The target was a bacterial YCII-related domain-containing protein, represented here by a sequence that may cover only one domain. The site considered was a helical stretch of mixed charged and nonpolar residues, together with a nearby strand and loop.

The target sequence was: MFIIDLKYIVPLEQLDEHMAAHVKYLDKYYKADVFIMSGRKVPRTGGIILAQADSKEILEKIIADDPFHQHKLAKFTITEFIASQSHPDLKGLIR

The starting binder, a 112-residue nanobody (VHH), was: EVQLVESGGGLVQAGGSLRLSCVASGITISTRLLAWYRQPPGNERDWVATIIRSSIEYADSVKGRFTVSRDNAKNTLYLQMNSLEPEDTATYYCWDYDLNIWGQGTLVTVSS

In silico complex, binder last:
């Protein structure tokens, strides 16, 4: 399991110009069963994506497809963890 | 309290058009990320389109046929659906990204 931490490095107005394309990108990887959930940080300094992938290297290629990565709008940090516990409603989604 | 209320669904023949409305209350829609989703009968909810400010993205399956717009004075988001196909039959929802709030949905049925 992975946490992808996005730290915005440009003004929000620039993020918003690409936000619709970013949401389309997220839908692609939700449908591929790679992304489990995502959202904005509070306050809006970035975003969080909870992901499952076979390796960090595969996930890095998926991140490179993100418009926010392609346009250099955010710094991406990947943290790997073992999902040893979960809410029962999530057990069917986690590999 | 924030609410999104969809309307404008109904029965339409293939090749026809409908315009859906999503009226927002408790928020001002002008700068918000809003989206249309649809759920075909017995299937998962599918992304249709997203709007934020002047930036709009469409799912490939609806691009060129559907148009998103908004009327800030009426605090209303629109989905203009043209050249409708039976595969467009679904319950259509509007969604606010920041609050993760959905409307109740409006049913669109496209008959062949």
């Amino acid at each position: 399991m992975f946490i992808i931490d996005l730290k915005y490095i440009v003004p929000l107005e620039q993020l918003d110009e690409h936000m619709a394309a970013h949401v389309k990108y997220l839908d692609k990887y939700y449908k591929a069963d790679v992304f489990i959930m995502s959202g904005r940080k509070v306050p809006r300094t970035g975003g969080i994506i909870l992901a499952q992938a076979d390796s960090k290297e595969i996930l890095e290629k998926i991140i490179a497809d993100d418009p926010f990565h392609q346009h250099k709008l955010a710094k991406f940090t990947i943290t790997e963890f073992i999902a040893s516990q979960s809410h029962p409603d999530l057990k069917g989604l986690i590999r | 309290e924030v609410q999104l209320v969809e309307s404008g669904g109904g029965l339409v023949q293939a090749g026809g058009s409908l315009r859906l409305s999503c009226v927002a209350s408790g928020i001002t829609i002008s700068t918000r990320l809003l989206a249309w989703y649809r759920q075909p009968p017995g299937n998962e909810r599918d992304w249709v389109a997203t709007i934020i400010r002047s930036s709009i993205e469409y799912a490939d399956s609806v691009k060129g046929r559907f148009t998103v717009s908004r009327d800030n004075a009426k605090n209303t988001l629109y989905l203009q659906m043209n050249s409708l196909e039976p595969e467009d039959t679904a319950t259509y929802y509007c969604w606010d990204y920041d609050l993760n709030i959905w409307g109740q949905g409006t049913l669109v049925t496209v008959s062949s």

Residues were numbered sequentially along each chain, without an antibody scheme, which placed the helical stretch between target D16 and K31. All structures were modeled, and every effect on binding should be read as a prediction rather than a measurement. Each mutant was compared with the parent sequence, meaning the best design at that point.

The first mutant carried E57Y, exchanging an acidic side chain in CDR2 for an aromatic one. The starting binder could not be placed reliably on the target, so E57 had no assignable partners. For this mutant, the predicted association was disfavored relative to the parent sequence, which was retained. Its placement was also uncertain, leaving no contacts to explain the result.

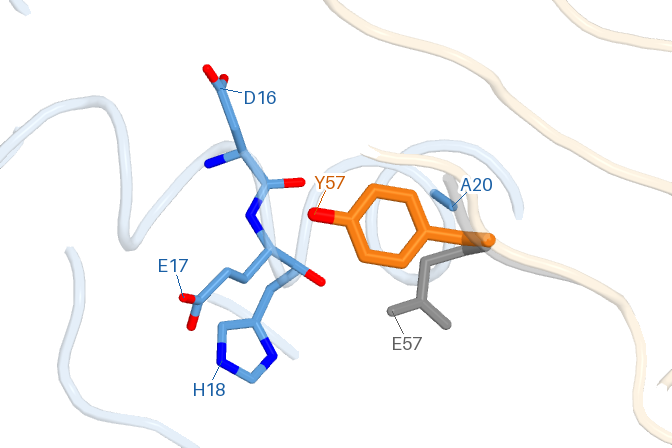
E57Y near target D16, E17, H18 and A20, with the old binder laid onto the new pose (old side chain gray, new side chain orange, target residues blue). Dashes in these pictures mark polar contacts in a single prediction; the text goes by what most predictions agree on, which may be fewer bonds.

The mutation T50N replaced a CDR2 threonine, likewise without defined contacts, with the more polar asparagine. Modeled binding dropped, and the starting design remained the parent sequence. No dependable binding geometry emerged, so the cause could not be traced to a particular interaction.

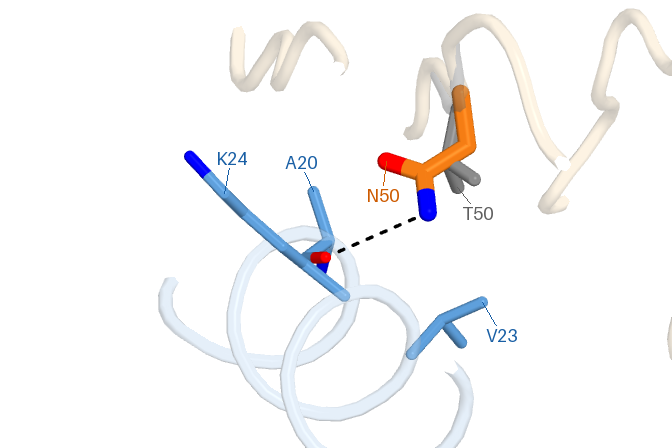
T50N beside target A20, V23 and K24.

At the same position, T50I kept the branched shape of threonine but replaced its hydroxyl with an ethyl group. This mutation was a predicted winner by a wide margin and was carried forward. The binder now adopted a well-defined pose, with I50 resting against target A20, V23 and K24. These residues lay on one face of a helix, where alanine, valine and the hydrocarbon stem of lysine could form a nonpolar patch. Isoleucine probably covered it without the cost of burying a polar group, which both threonine and asparagine would have incurred.

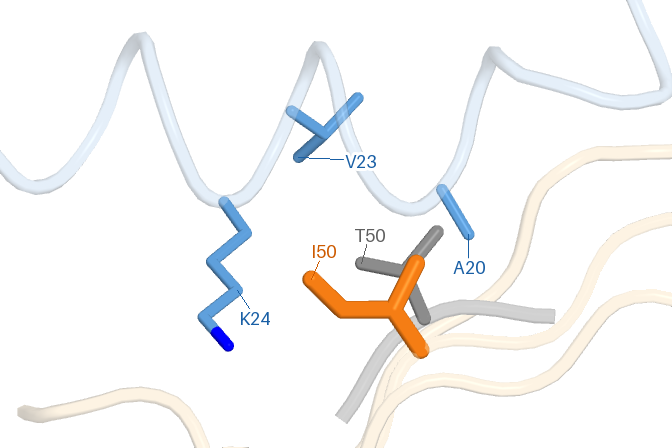
T50I beside target A20, V23 and K24.

In CDR3, Y97F removed the hydroxyl from a tyrosine that touched target M19, V23 and R40. With this mutation, the modeled complex seemed more loosely bound, and tyrosine was kept. F97 still met M19 and V23 but contacted L26 in place of R40. The hydroxyl may have helped to orient the ring at the boundary between nonpolar and polar surface, although no hydrogen bond was identified for it.

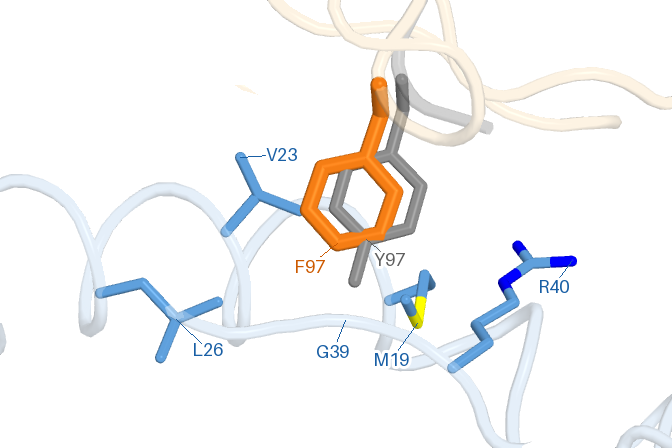
Y97F among target M19, V23, L26, G39 and R40.

The CDR1 mutation L33I rearranged the branching of a leucine that lay against target M19 and V23. The computed association was strongly disfavored relative to the parent sequence, and the mutant no longer had a reliable pose. Because the two residues were equal in size and similarly hydrophobic, shape was the likely cause: branching next to the backbone may have fitted poorly against the target or disturbed the loop.

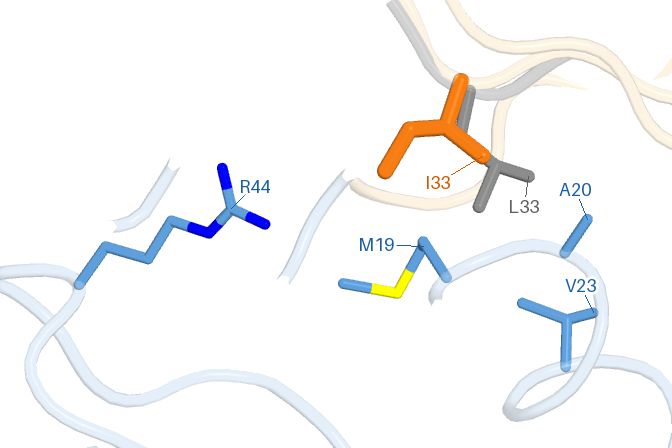
L33I with target M19, A20, V23 and R44.

The mutation Y97M put a flexible, nonpolar chain in place of the ring that contacted target M19, V23 and R40. Predicted binding fell sharply, and the mutation was discarded. With the binder's position now uncertain, M97 could not be assigned partners. Since phenylalanine had been less damaging, a rigid aromatic ring probably supplied something that hydrophobicity alone did not.

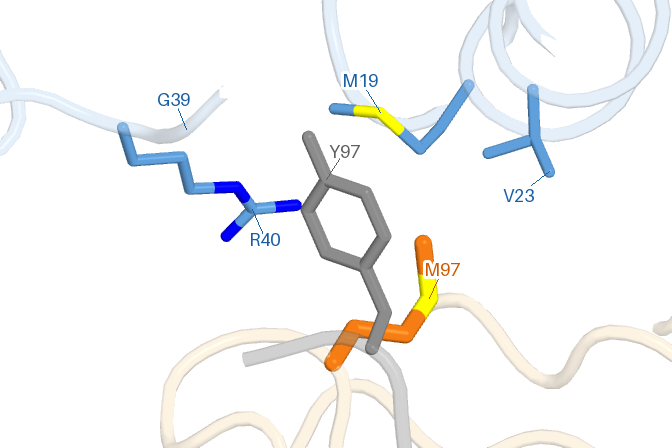
Y97M near target M19, V23, G39 and R40.

In CDR2, I52K introduced a positive charge where isoleucine had touched target D16 and M19. It lost heavily to the parent sequence in predicted binding, and no trustworthy arrangement of the complex was found. Although lysine could in principle have paired with D16, the loss of nonpolar contact with M19, or the partial burial of a charge, probably outweighed any such attraction.

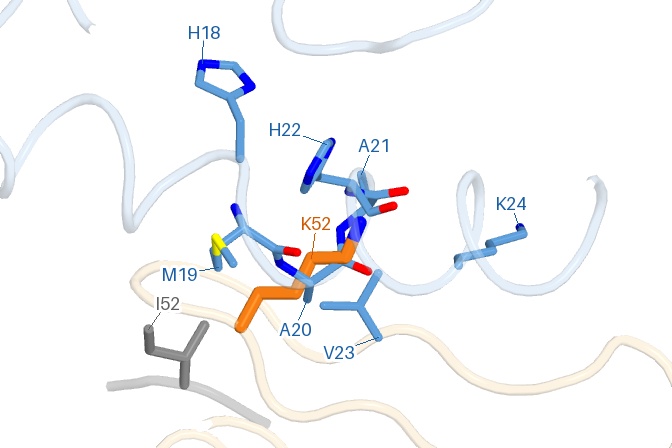
I52K, with the mutant laid onto the earlier design's pose beside target residues H18 to K24.

The mutation D98N neutralized a CDR3 aspartate that lay against target R40 and formed a salt bridge with it. The modeled complex seemed less tightly bound, so aspartate stayed. N98 still reached R40, but through a hydrogen bond. As the two side chains were nearly identical in shape, the comparison suggested that the negative charge itself mattered.

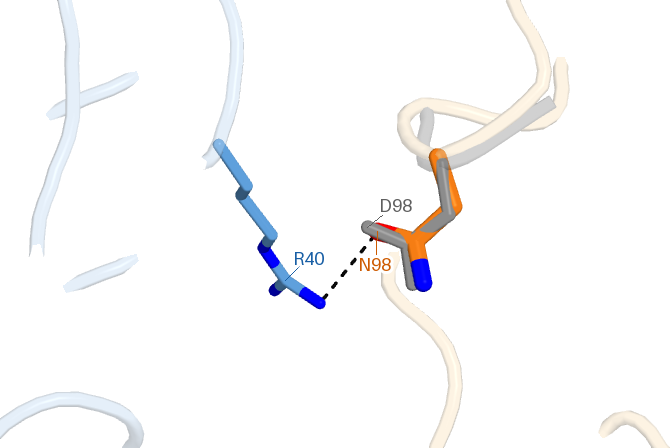
D98N opposite target R40.

The mutation R53K exchanged one basic residue for another at a CDR2 position that formed a salt bridge with target D16. For this mutant, the predicted association was favored, and R53K joined T50I in the parent sequence. K53 preserved the salt bridge. In the binder framework, D46 gained contact with target K31, while W47 lost a hydrogen bond to target D27. The shorter lysine may have let the binder settle differently, but these mixed changes did not clearly explain the gain.

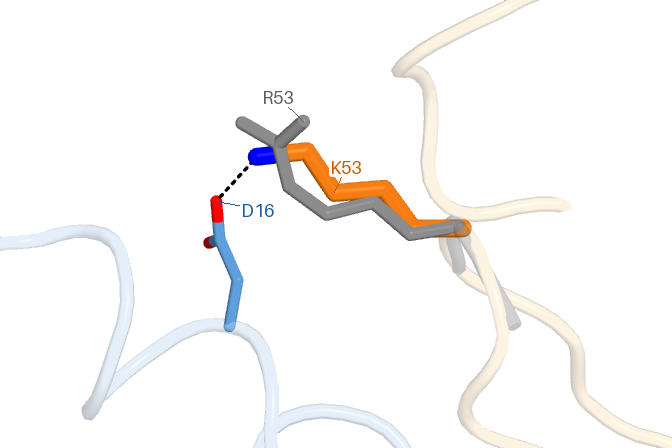
R53K opposite target D16.

Y97F was then tested in this new background, where the binder's tyrosine still touched target M19, V23 and R40. Modeled binding dropped, and the mutation was again set aside. As before, F97 retained M19 and V23 and traded R40 for L26. The repetition suggested that the preference for tyrosine did not depend on which basic residue occupied binder position 53.

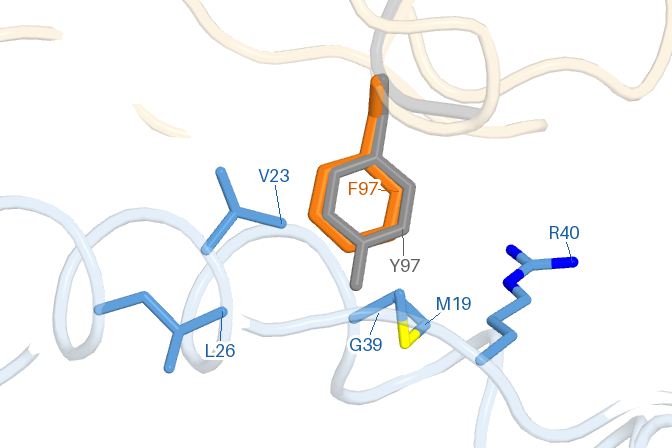
Y97F with target M19, V23, L26, G39 and R40.

The mutation L33F placed an aromatic ring where the CDR1 leucine met target M19 and V23. It was a predicted loser by a large margin, and the mutant could not be positioned with any certainty. The ring was plausibly too bulky or too rigid for the space. Taken with L33I, this pointed to a requirement for the particular shape of leucine.

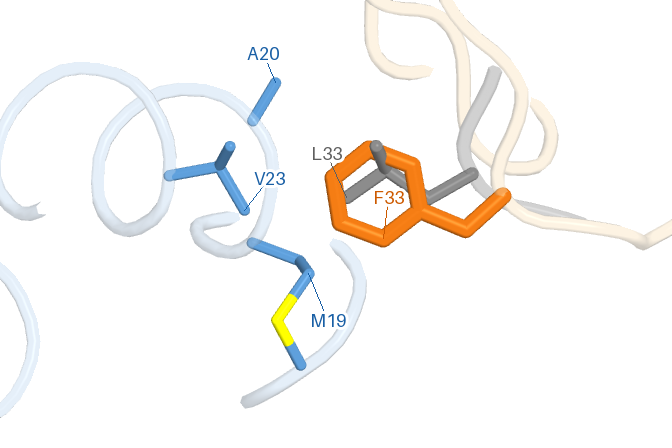
L33F beside target M19, A20 and V23.

The mutation I52F brought an aromatic ring to the CDR2 position that contacted target D16 and M19. The modeled complex seemed more tightly bound, and this mutant became the parent sequence. F52 kept both partners, while the surrounding interface adjusted. Binder S55 gained a hydrogen bond to the backbone of target A20, and binder E57 came to rest against target K24, whereas binder Y97 lost contact with target M19 and R40. The broader nonpolar side chain may have seated CDR2 better along the helix, at some expense to CDR3.

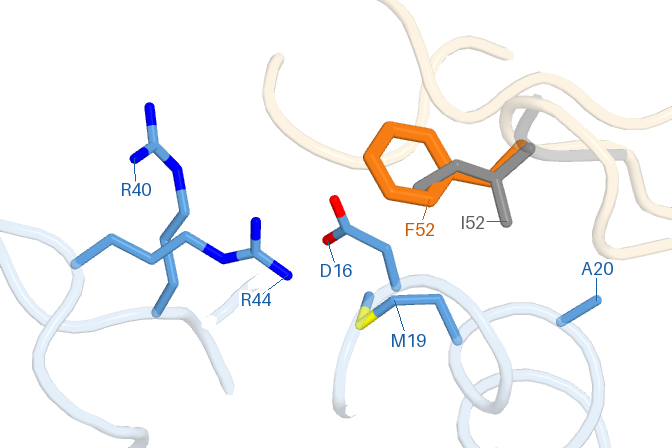
I52F among target D16, M19, A20, R40 and R44.

The mutation E57F removed a CDR2 glutamate that lay against target A20, A21 and K24 and formed a salt bridge with that lysine. The predicted association was disfavored relative to the parent sequence. F57 retained A20 and A21 but lost K24 altogether. Binder I50 also parted from target V23, and binder S55 lost its packing and hydrogen bond with target E17. A new backbone hydrogen bond between binder R45 and target K31, and renewed contact between binder Y97 and target M19, apparently did not compensate. Loss of the charge pair was a likely cause, consistent with the earlier result for E57Y.

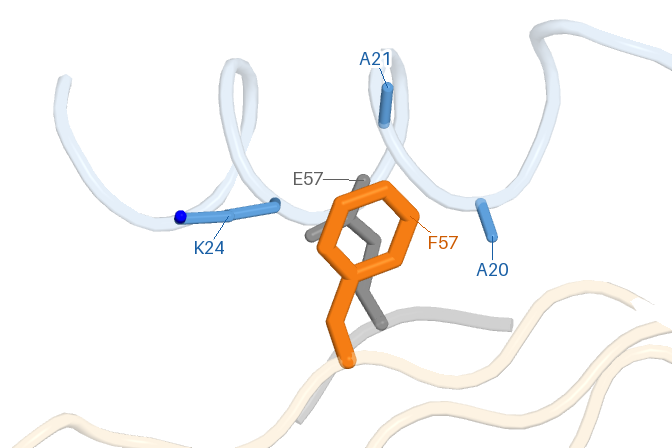
E57F near target A20, A21 and K24.

The mutation Y97W enlarged the CDR3 ring, which by then rested only on target V23. Computed binding declined, and tyrosine was retained. W97 touched V23 and L26, and binder W47 regained its hydrogen bond to target D27. However, binder W95 lost contact with V23, as did binder D46 with target K31. The larger ring may have displaced its neighbors, and, as with phenylalanine, reaching L26 brought no net benefit.

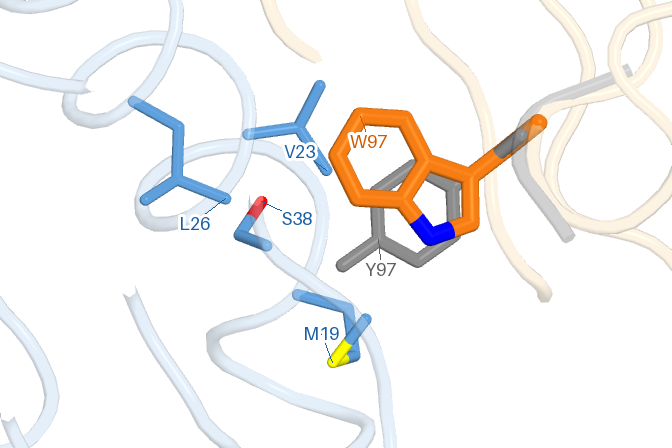
Y97W with target M19, V23, L26 and S38.

The mutation D98S substituted a short, neutral side chain for the aspartate paired with target R40. It lost to the parent sequence in predicted binding. S98 only grazed R40, while binder Y97 regained target M19 and binder S55 no longer packed against target E17. Both neutral replacements at position 98 had thus fared worse than aspartate, supporting the inference that the salt bridge contributed.

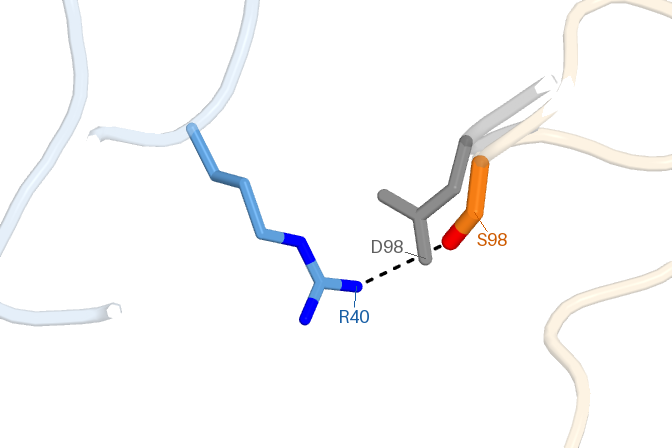
D98S opposite target R40.

The mutation F52R replaced the CDR2 ring lying against target D16 and M19 with a long, positively charged side chain. The modeled complex seemed far more loosely bound, and phenylalanine was kept. As with lysine, no reliable pose remained. Position 52 probably needed to present a nonpolar surface to M19, despite the acidic residue nearby.

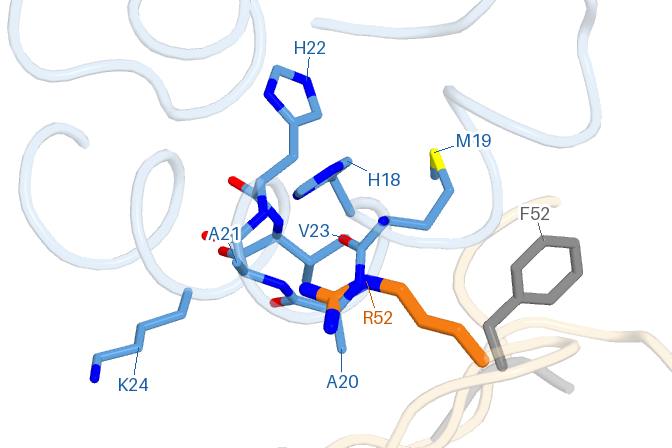
F52R, with the mutant laid onto the earlier design's pose beside target residues H18 to K24.

The best design overall combined T50I, I52F and R53K, all in CDR2. It was predicted to bind far better than the starting nanobody, and its interface was modeled with confidence.

Its sequence was: EVQLVESGGGLVQAGGSLRLSCVASGITISTRLLAWYRQPPGNERDWVAIIFKSSIEYADSVKGRFTVSRDNAKNTLYLQMNSLEPEDTATYYCWDYDLNIWGQGTLVTVSS

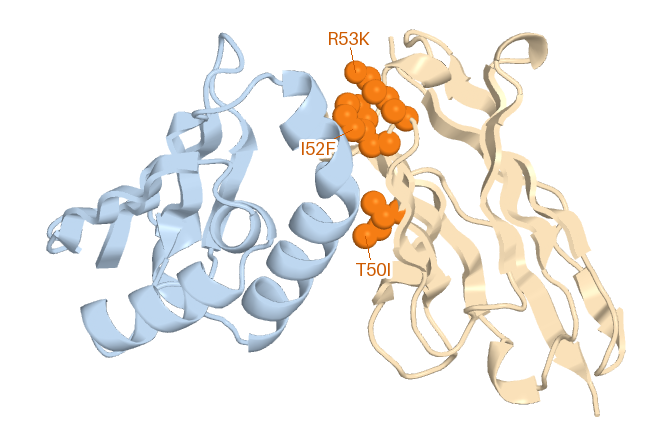
The whole final complex, with the target in pale blue, the binder in pale orange and the side chains that differ from the start as orange spheres.

Taken together, the predictions favored a binder that covered target M19, A20 and V23 with closely fitting nonpolar side chains. Isoleucine at binder position 50 gave the largest gain, phenylalanine improved on isoleucine at 52, and leucine at 33 and tyrosine at 97 outperformed every replacement tried. Around this center, the predictions favored complementary charges: lysine at binder position 53 for target D16, glutamate at 57 for target K24 and aspartate at 98 for target R40.

Other binder residues took part in the modeled interface but were never varied. W95 touched target V23, W47 lay against target K24 and D27, and S55 formed hydrogen bonds to the target backbone at E17 and A20. D46 formed a salt bridge with target K31, although it also sat near the like charge of target D27.

The changes to avoid, according to the predictions, were a positive charge at binder position 52, altered branching or added bulk at 33, and loss of the ring at 97. A polar residue at 50, a different aromatic residue at 97 and removal of the acid at 57 or 98 were also disfavored. The preferred binder matched the shape of the nonpolar helical face and kept its charged residues at the rim, opposite their partners.